# Mutational analysis of a helical minibinder against an OmpR/PhoB-type domain

The target was an OmpR/PhoB-type domain-containing protein from Eubacteriales, possibly represented by just one domain: MFDINMDKVYVKTFGGFDLYYRGELIYFSSSKAKELLAVLVDWRGKAVTLAHLAGVLSEGERDEAAAKQAVHLAWHRLKQTLKKYGIEKIVIKGRGTYAVNKEQIVCDSYDMVRQVEGASNYFAGEYMPEYSWAEVTLSSLMRDYFEEEF

The starting design was a 72-residue minibinder: SEFEMQLELREVGKEVRSAIRRFRRKLRRLKSRPDVDEEEIKKLIEDFIKKLDKVQEEVQEIYEKYAEADEQ

The predicted pose of the binder on its target:
Amino acid sequence: MFDINMDKVYVKTFGGFDLYYRGELIYFSSSKAKELLAVLVDWRGKAVTLAHLAGVLSEGERDEAAAKQAVHLAWHRLKQTLKKYGIEKIVIKGRGTYAVNKEQIVCDSYDMVRQVEGASNYFAGEYMPEYSWAEVTLSSLMRDYFEEEF
Amino acid sequence: SEFEMQLELREVGKEVRSAIRRFRRKLRRLKSRPDVDEEEIKKLIEDFIKKLDKVQEEVQEIYEKYAEADEQ
Repeated sequence: MFDINMDKVYVKTFGGFDLYYRGELIYFSSSKAKELLAVLVDWRGKAVTLAHLAGVLSEGERDEAAAKQAVHLAWHRLKQTLKKYGIEKIVIKGRGTYAVNKEQIVCDSYDMVRQVEGASNYFAGEYMPEYSWAEVTLSSLMRDYFEEEF
Repeated sequence: SEFEMQLELREVGKEVRSAIRRFRRKLRRLKSRPDVDEEEIKKLIEDFIKKLDKVQEEVQEIYEKYAEADEQ
């Protein structure tokens, strides 16, 4: 039997990036908004700057000012989606910074990093496969996984 | 800047993807052989871990490069 904390948002990162709240899959109509949230999740609650997000999300845009404007749009759309599901609490906006609120989520990769018993059993070598920038974190996860086994 | 740092990290991500694909291919081929022993598998994994260590060093160097620039 699986116990679910109805006050938490469940974040899946192994095999694909998705969110669940009270058993419902969160649908993102904006792929850039979803990707922005993925970056915040990847940083495990640490503050992420606007410049950082602009760099990650730019995808060939060389004009930093234009890239920052795209982040503002993605952030607005992200907030709209979170509001629709009543889960705005999972993100924190500071002055020029963005973060996920670790206290409001349960995340498979976080559990693995914290060495929660059995958490690595759900890691099959894929972490946020939708996003090329996530390959850096994947390398750390694979490094940890193989060290644990050998 | 952090913007430029992320552009450099994108290239490291491509390197990781290539390394993982190569590792998976080599491991699959090694396990398909009836004469393979555990020492060959261990060697392959050790080489992969060494590659990942070098990637982690490269990432750290990029972070330090831009941290020093920000302090100036």

The site spanned two largely helical regions of the target. One, around T49, H52 and G55, met the beginning of the binder's first helix. The other ran from the loop residue G125 through E135, M142, R143 and F146 to F150, and met both binder helices. All complexes were modeled, so every structure and binding outcome described here is a prediction rather than a measurement.

Each variant was made from, and compared with, the best design so far. Mutations always refer to the binder.

## 1. E2L and Q6N

Together, E2L and Q6N had a neutral predicted effect. Near the start of helix 1, leucine gave up the hydrogen bond to target T49 and retained contact only with H52. The shorter amide at position 6 still lay against H52, G55 and V56, and added a hydrogen bond to the H52 backbone. Loss and gain may have offset each other.

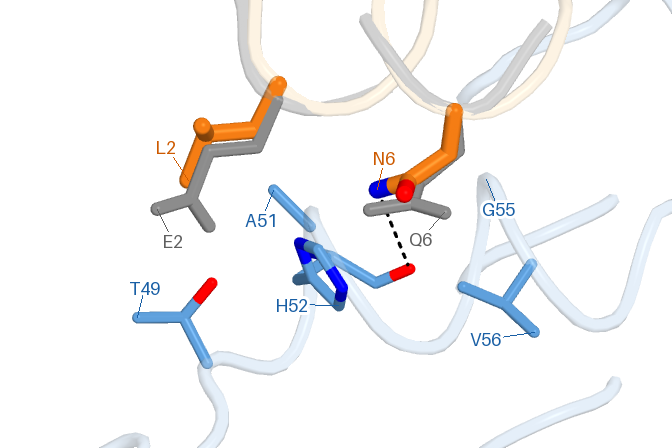
E2L and Q6N beside target T49, A51, H52, G55 and V56, with old side chains gray, new ones orange and target residues blue. The close-ups each come from a single predicted structure, whose polar contacts are dashed; the text follows the consensus of the predictions, so the two can differ.

## 2. I49L

I49L, in helix 2, left predicted binding essentially unchanged. Isoleucine had rested against target R143 and F146, whereas leucine touched R143 alone and hydrogen-bonded to it through the backbone. This position's contact with F146 appeared dispensable.

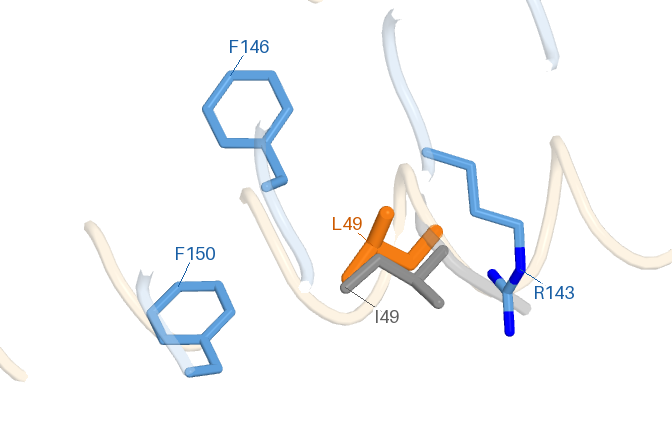
I49L with target R143, F146 and F150.

## 3. R17K

The predicted effect of R17K was negligible. Lysine kept the positive charge and the helix 1 contact with target E135 but lost the salt bridge, suggesting that this ion pair contributed little.

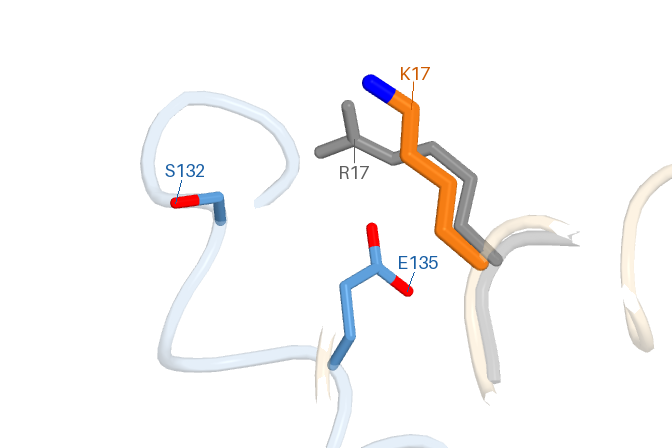
R17K near target S132 and E135.

## 4. R24E

Reversing a charge in helix 1 with R24E made no appreciable difference to predicted binding. Arginine had donated a hydrogen bond to the backbone of target G125, while glutamate found no stable partner. That bond was apparently not required.

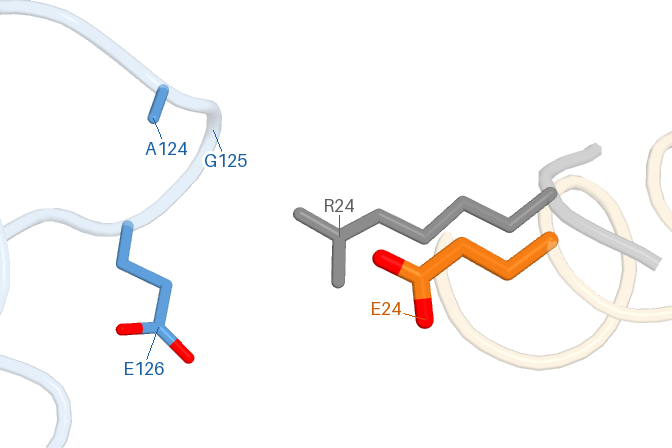
R24E beside target A124, G125 and E126.

## 5. I45V

I45V was predicted to be neutral. Although one carbon smaller, valine preserved the hydrophobic packing of helix 2 against target F146 and F150.

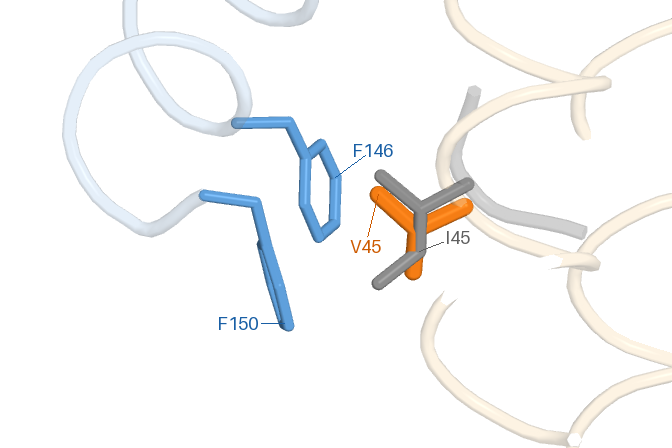
I45V with target F146 and F150.

## 6. R24V

R24V was predicted to diminish binding. The complex could not be modeled confidently, so valine's contacts were unknown. Since glutamate had been tolerated without the bond to target G125, the cause may have been valine's nonpolar character or its modest helix propensity.

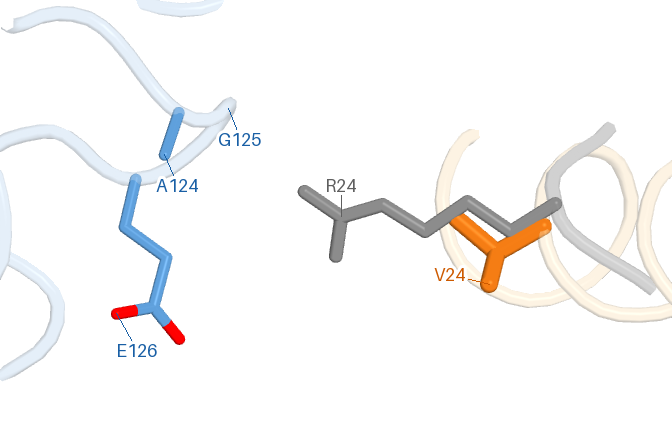
R24V and the target loop at A124, G125 and E126.

## 7. L7Q

L7Q neither boosted nor diminished predicted binding. Leucine, in helix 1, had only grazed target G55 and S58. Glutamine settled against G55 and hydrogen-bonded to the E61 backbone, while binder R10 gained contact with target E59. These additions brought no evident advantage.

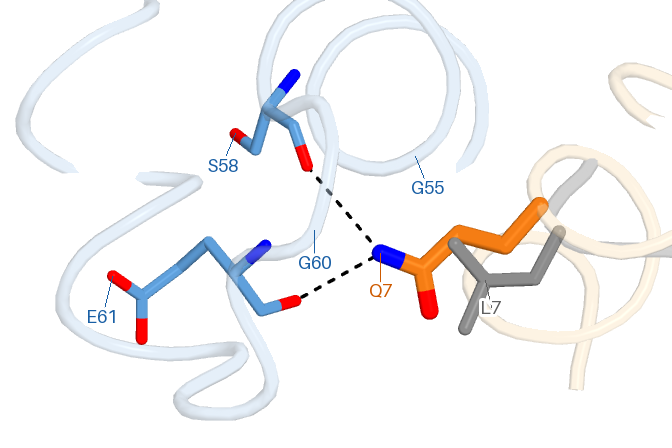
L7Q among target G55, S58, G60 and E61.

## 8. Q56R

For Q56R, the predicted effect was neutral. Glutamine had sat loosely near target S139, S140 and R143. Arginine reached from helix 2 to lie against R143, where repulsion between like charges may have canceled the benefit of closer packing.

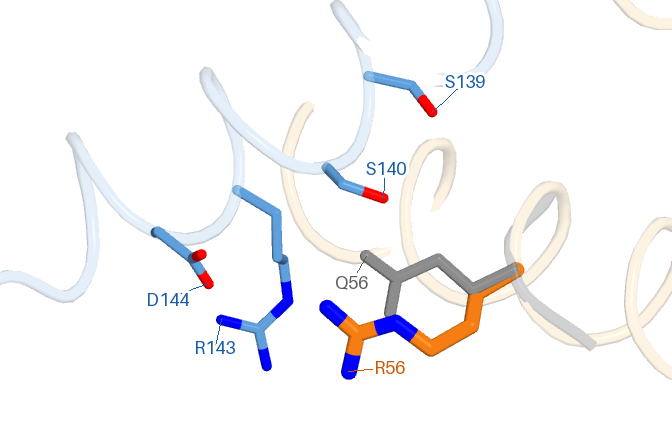
Q56R near target S139, S140, R143 and D144.

## 9. Q6R

Q6R had a negative predicted effect, and no reliable arrangement of the complex emerged. Glutamine had fitted against target H52, G55 and V56, hydrogen-bonding to H52. Given that asparagine had been accepted in variant 1, this spot plausibly suited a compact amide better than a long, charged side chain.

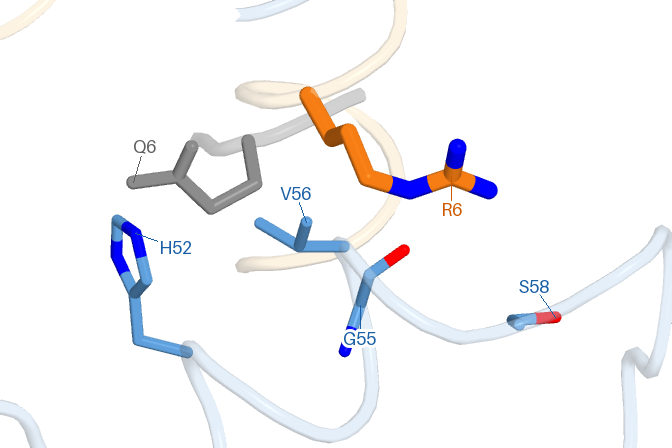
Q6R with target H52, G55, V56 and S58.

## 10. E2D and I49V

The combination of E2D and I49V was predicted to boost binding, and it became the best design so far. Aspartate retained the hydrogen bond to target T49 and the packing against A51 and H52, though it no longer packed against T49 itself. Valine withdrew from target R143 and F146, leaving only marginal contact. These changes did not explain the gain, and neither mutation was tested alone.

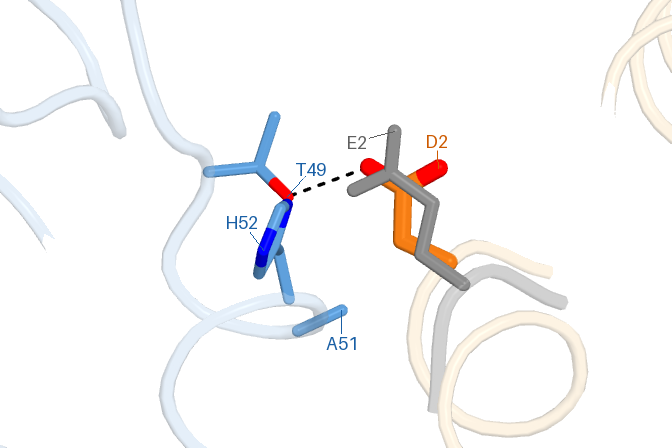
E2D beside target T49, A51 and H52.

## 11. F3S and I45R

Pairing F3S with I45R had a strongly negative predicted effect. In helix 1, the phenylalanine ring had covered target A54, G55, E64 and A67, whereas serine scarcely reached G55. Binder Q6 also lost its packing against H52. Arginine at position 45 stayed on target F150 and formed a salt bridge with E149, but left F146. Nonpolar packing was thus lost in both regions, and either mutation could have contributed.

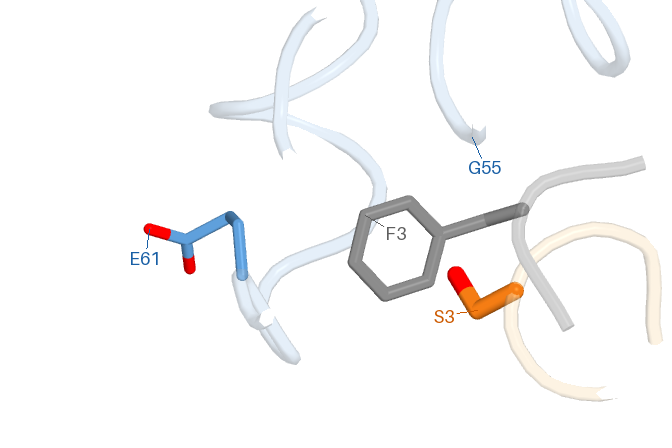
F3S with target G55 and E61, the old binder superimposed on the new pose.

## 12. F3N

On its own, F3N was predicted to diminish binding. Like serine, asparagine kept only a faint contact with target G55. Binder D2 lost its hydrogen bond to T49, and both D2 and Q6 lost packing against H52. The aromatic ring therefore seemed to anchor this whole end of helix 1.

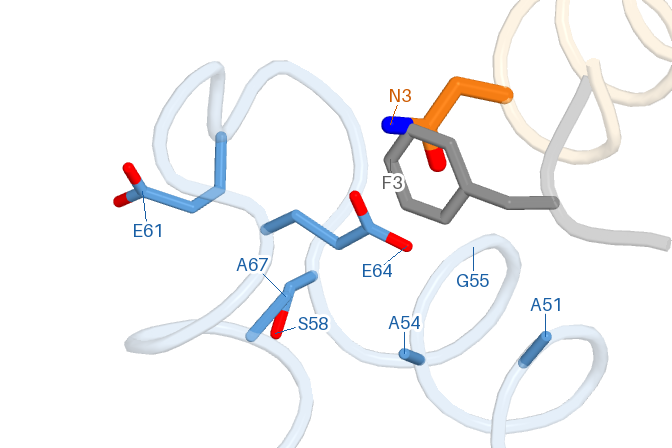
F3N among target A51, A54, G55, S58, E61, E64 and A67.

## 13. D53E

D53E produced no clear change in predicted binding. Aspartate, in helix 2, had formed a salt bridge with target R143. The longer glutamate still lay against R143 but lost the bridge and approached the similarly charged E147, at no apparent cost.

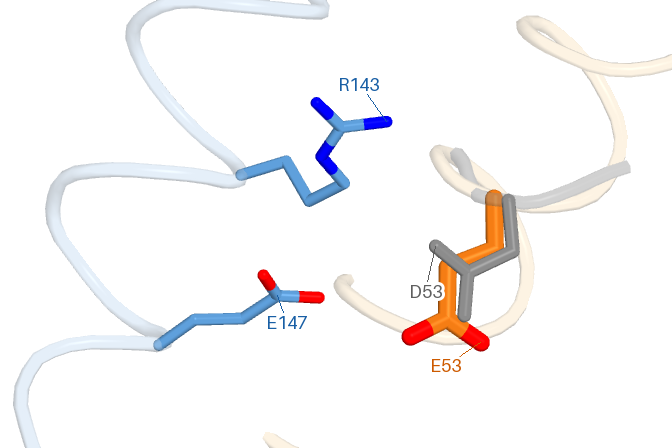
D53E with target R143 and E147.

## 14. R24M

The predicted effect of R24M was negative. Methionine lost the hydrogen bond to target G125 and merely brushed M142, while binder I45 lost contact with target F150. Methionine favors helices, so the tolerance of glutamate but not valine or methionine pointed to a preference for a charged or polar residue here.

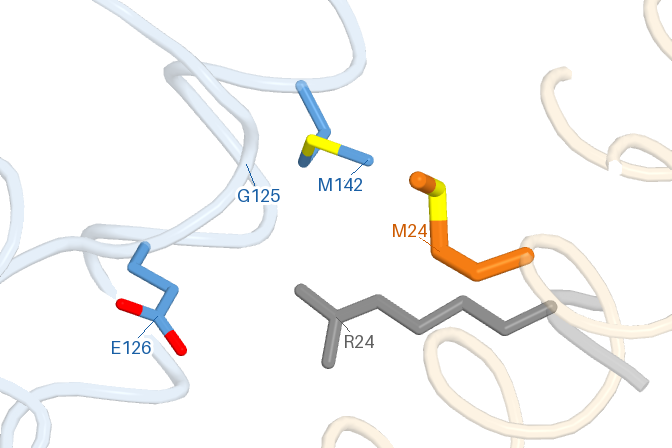
R24M near target G125, E126 and M142.

## 15. D53Q

Removing the charge with D53Q left predicted binding about level. Glutamine made little contact with target R143, while binder Q56 gained a hydrogen bond to target S140. The salt bridge again looked optional.

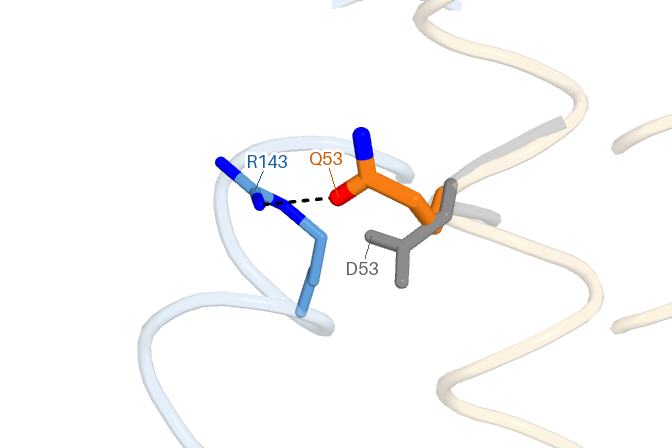
D53Q beside target R143.

## 16. L9V and F23M

L9V and F23M, both in helix 1, were jointly predicted to diminish binding. Position 9 remained only tenuously in touch with target V136. Methionine did not reproduce the packing of phenylalanine against target F146, and binder R10 lost its hydrogen bond to the G55 backbone. The missing aromatic contact was a plausible cause, although valine could also have weakened the helix.

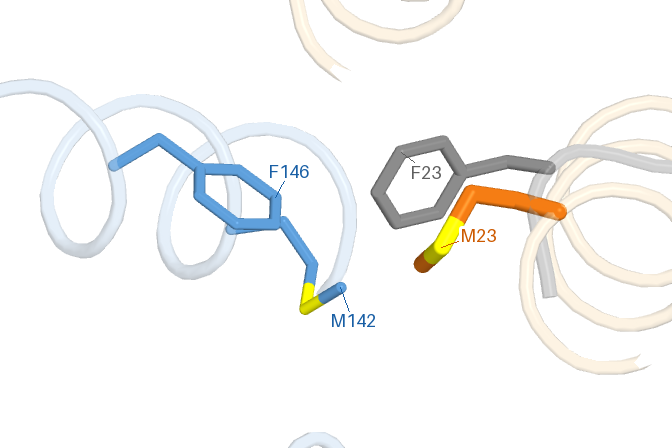
F23M with target M142 and F146.

## 17. D53N and Y63E

D53N with Y63E had a neutral predicted effect. Asparagine gave up the salt bridge to target R143, and glutamate, farther along helix 2, lost tyrosine's slight contact with target W43. Binder K42 gained packing against target F150. Neither mutated position appeared critical.

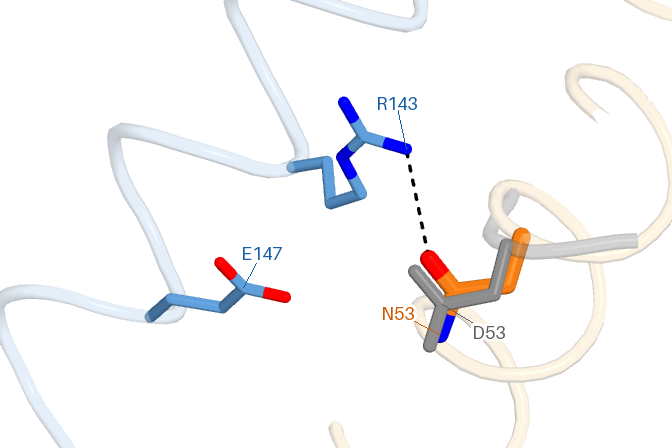
D53N near target R143 and E147.

## 18. G13A

G13A was predicted to boost binding greatly, and this variant became the best design so far. Glycine, within helix 1, had lain near target E135 and V136. Alanine extended these light contacts to S132 and W133, although binder R17 lost its salt bridge with E135. The added methyl group may have filled a small gap and stiffened the helix, since alanine favors helical structure far more than glycine does.

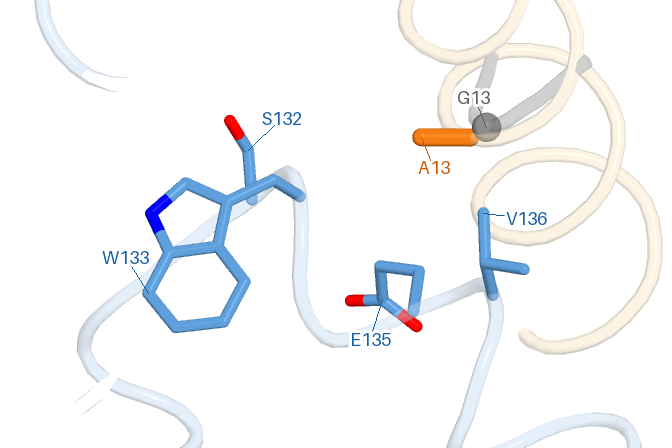
G13A facing target S132, W133, E135 and V136.

## 19. L7K

L7K had a positive predicted effect and was retained. In this background, leucine had only skimmed target R62. Lysine made no persistent contact, and binder R10 lost its hydrogen bond to target S58, so the contacts did not explain the improvement. Because glutamine had been neutral in an earlier background, simply removing leucine was not a sufficient explanation either.

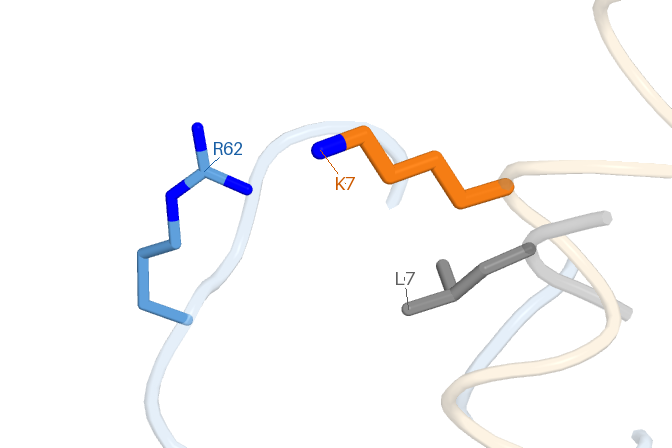
L7K near target R62.

## The resulting design

The best design overall carried E2D, L7K, G13A and I49V: SDFEMQKELREVAKEVRSAIRRFRRKLRRLKSRPDVDEEEIKKLIEDFVKKLDKVQEEVQEIYEKYAEADEQ

Its predicted binding was far better than that of the starting design, and its interface was modeled with confidence. In this complex, binder R17 again formed a salt bridge with target E135, and binder R10 formed one with target E59.

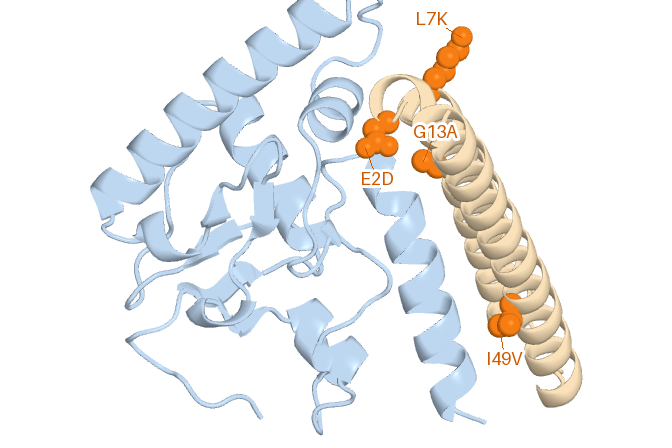
The whole final complex, with the target pale blue, the binder pale orange and side chains that differ from the start as orange spheres.

## What the target wants from a binder

The predictions favored hydrophobic anchoring in both regions of the site. In the first, binder F3 supplied an aromatic ring over target A54, G55, E64 and A67, supported by an amide at position 6 beside H52 and by D2 bonding to T49. In the second, binder I20, F23, I45, F48 and L52 covered the surface around target L138, M142, F146 and F150. Valine also served at position 45, while I20, F48 and L52 went untested.

Between these anchors, alanine in place of glycine at position 13 gave the largest predicted gain. Lysine was favored at position 7, as was the pairing of D2 with V49, though the reasons were unclear. Position 24 appeared to need a charged or polar side chain, whereas the salt bridges at positions 17 and 53 were individually expendable.

The predictions argued against small polar residues at position 3, arginine at position 6 and nonpolar residues at position 24. They also cautioned against I45R, L9V and F23M, although these were tested only in combinations.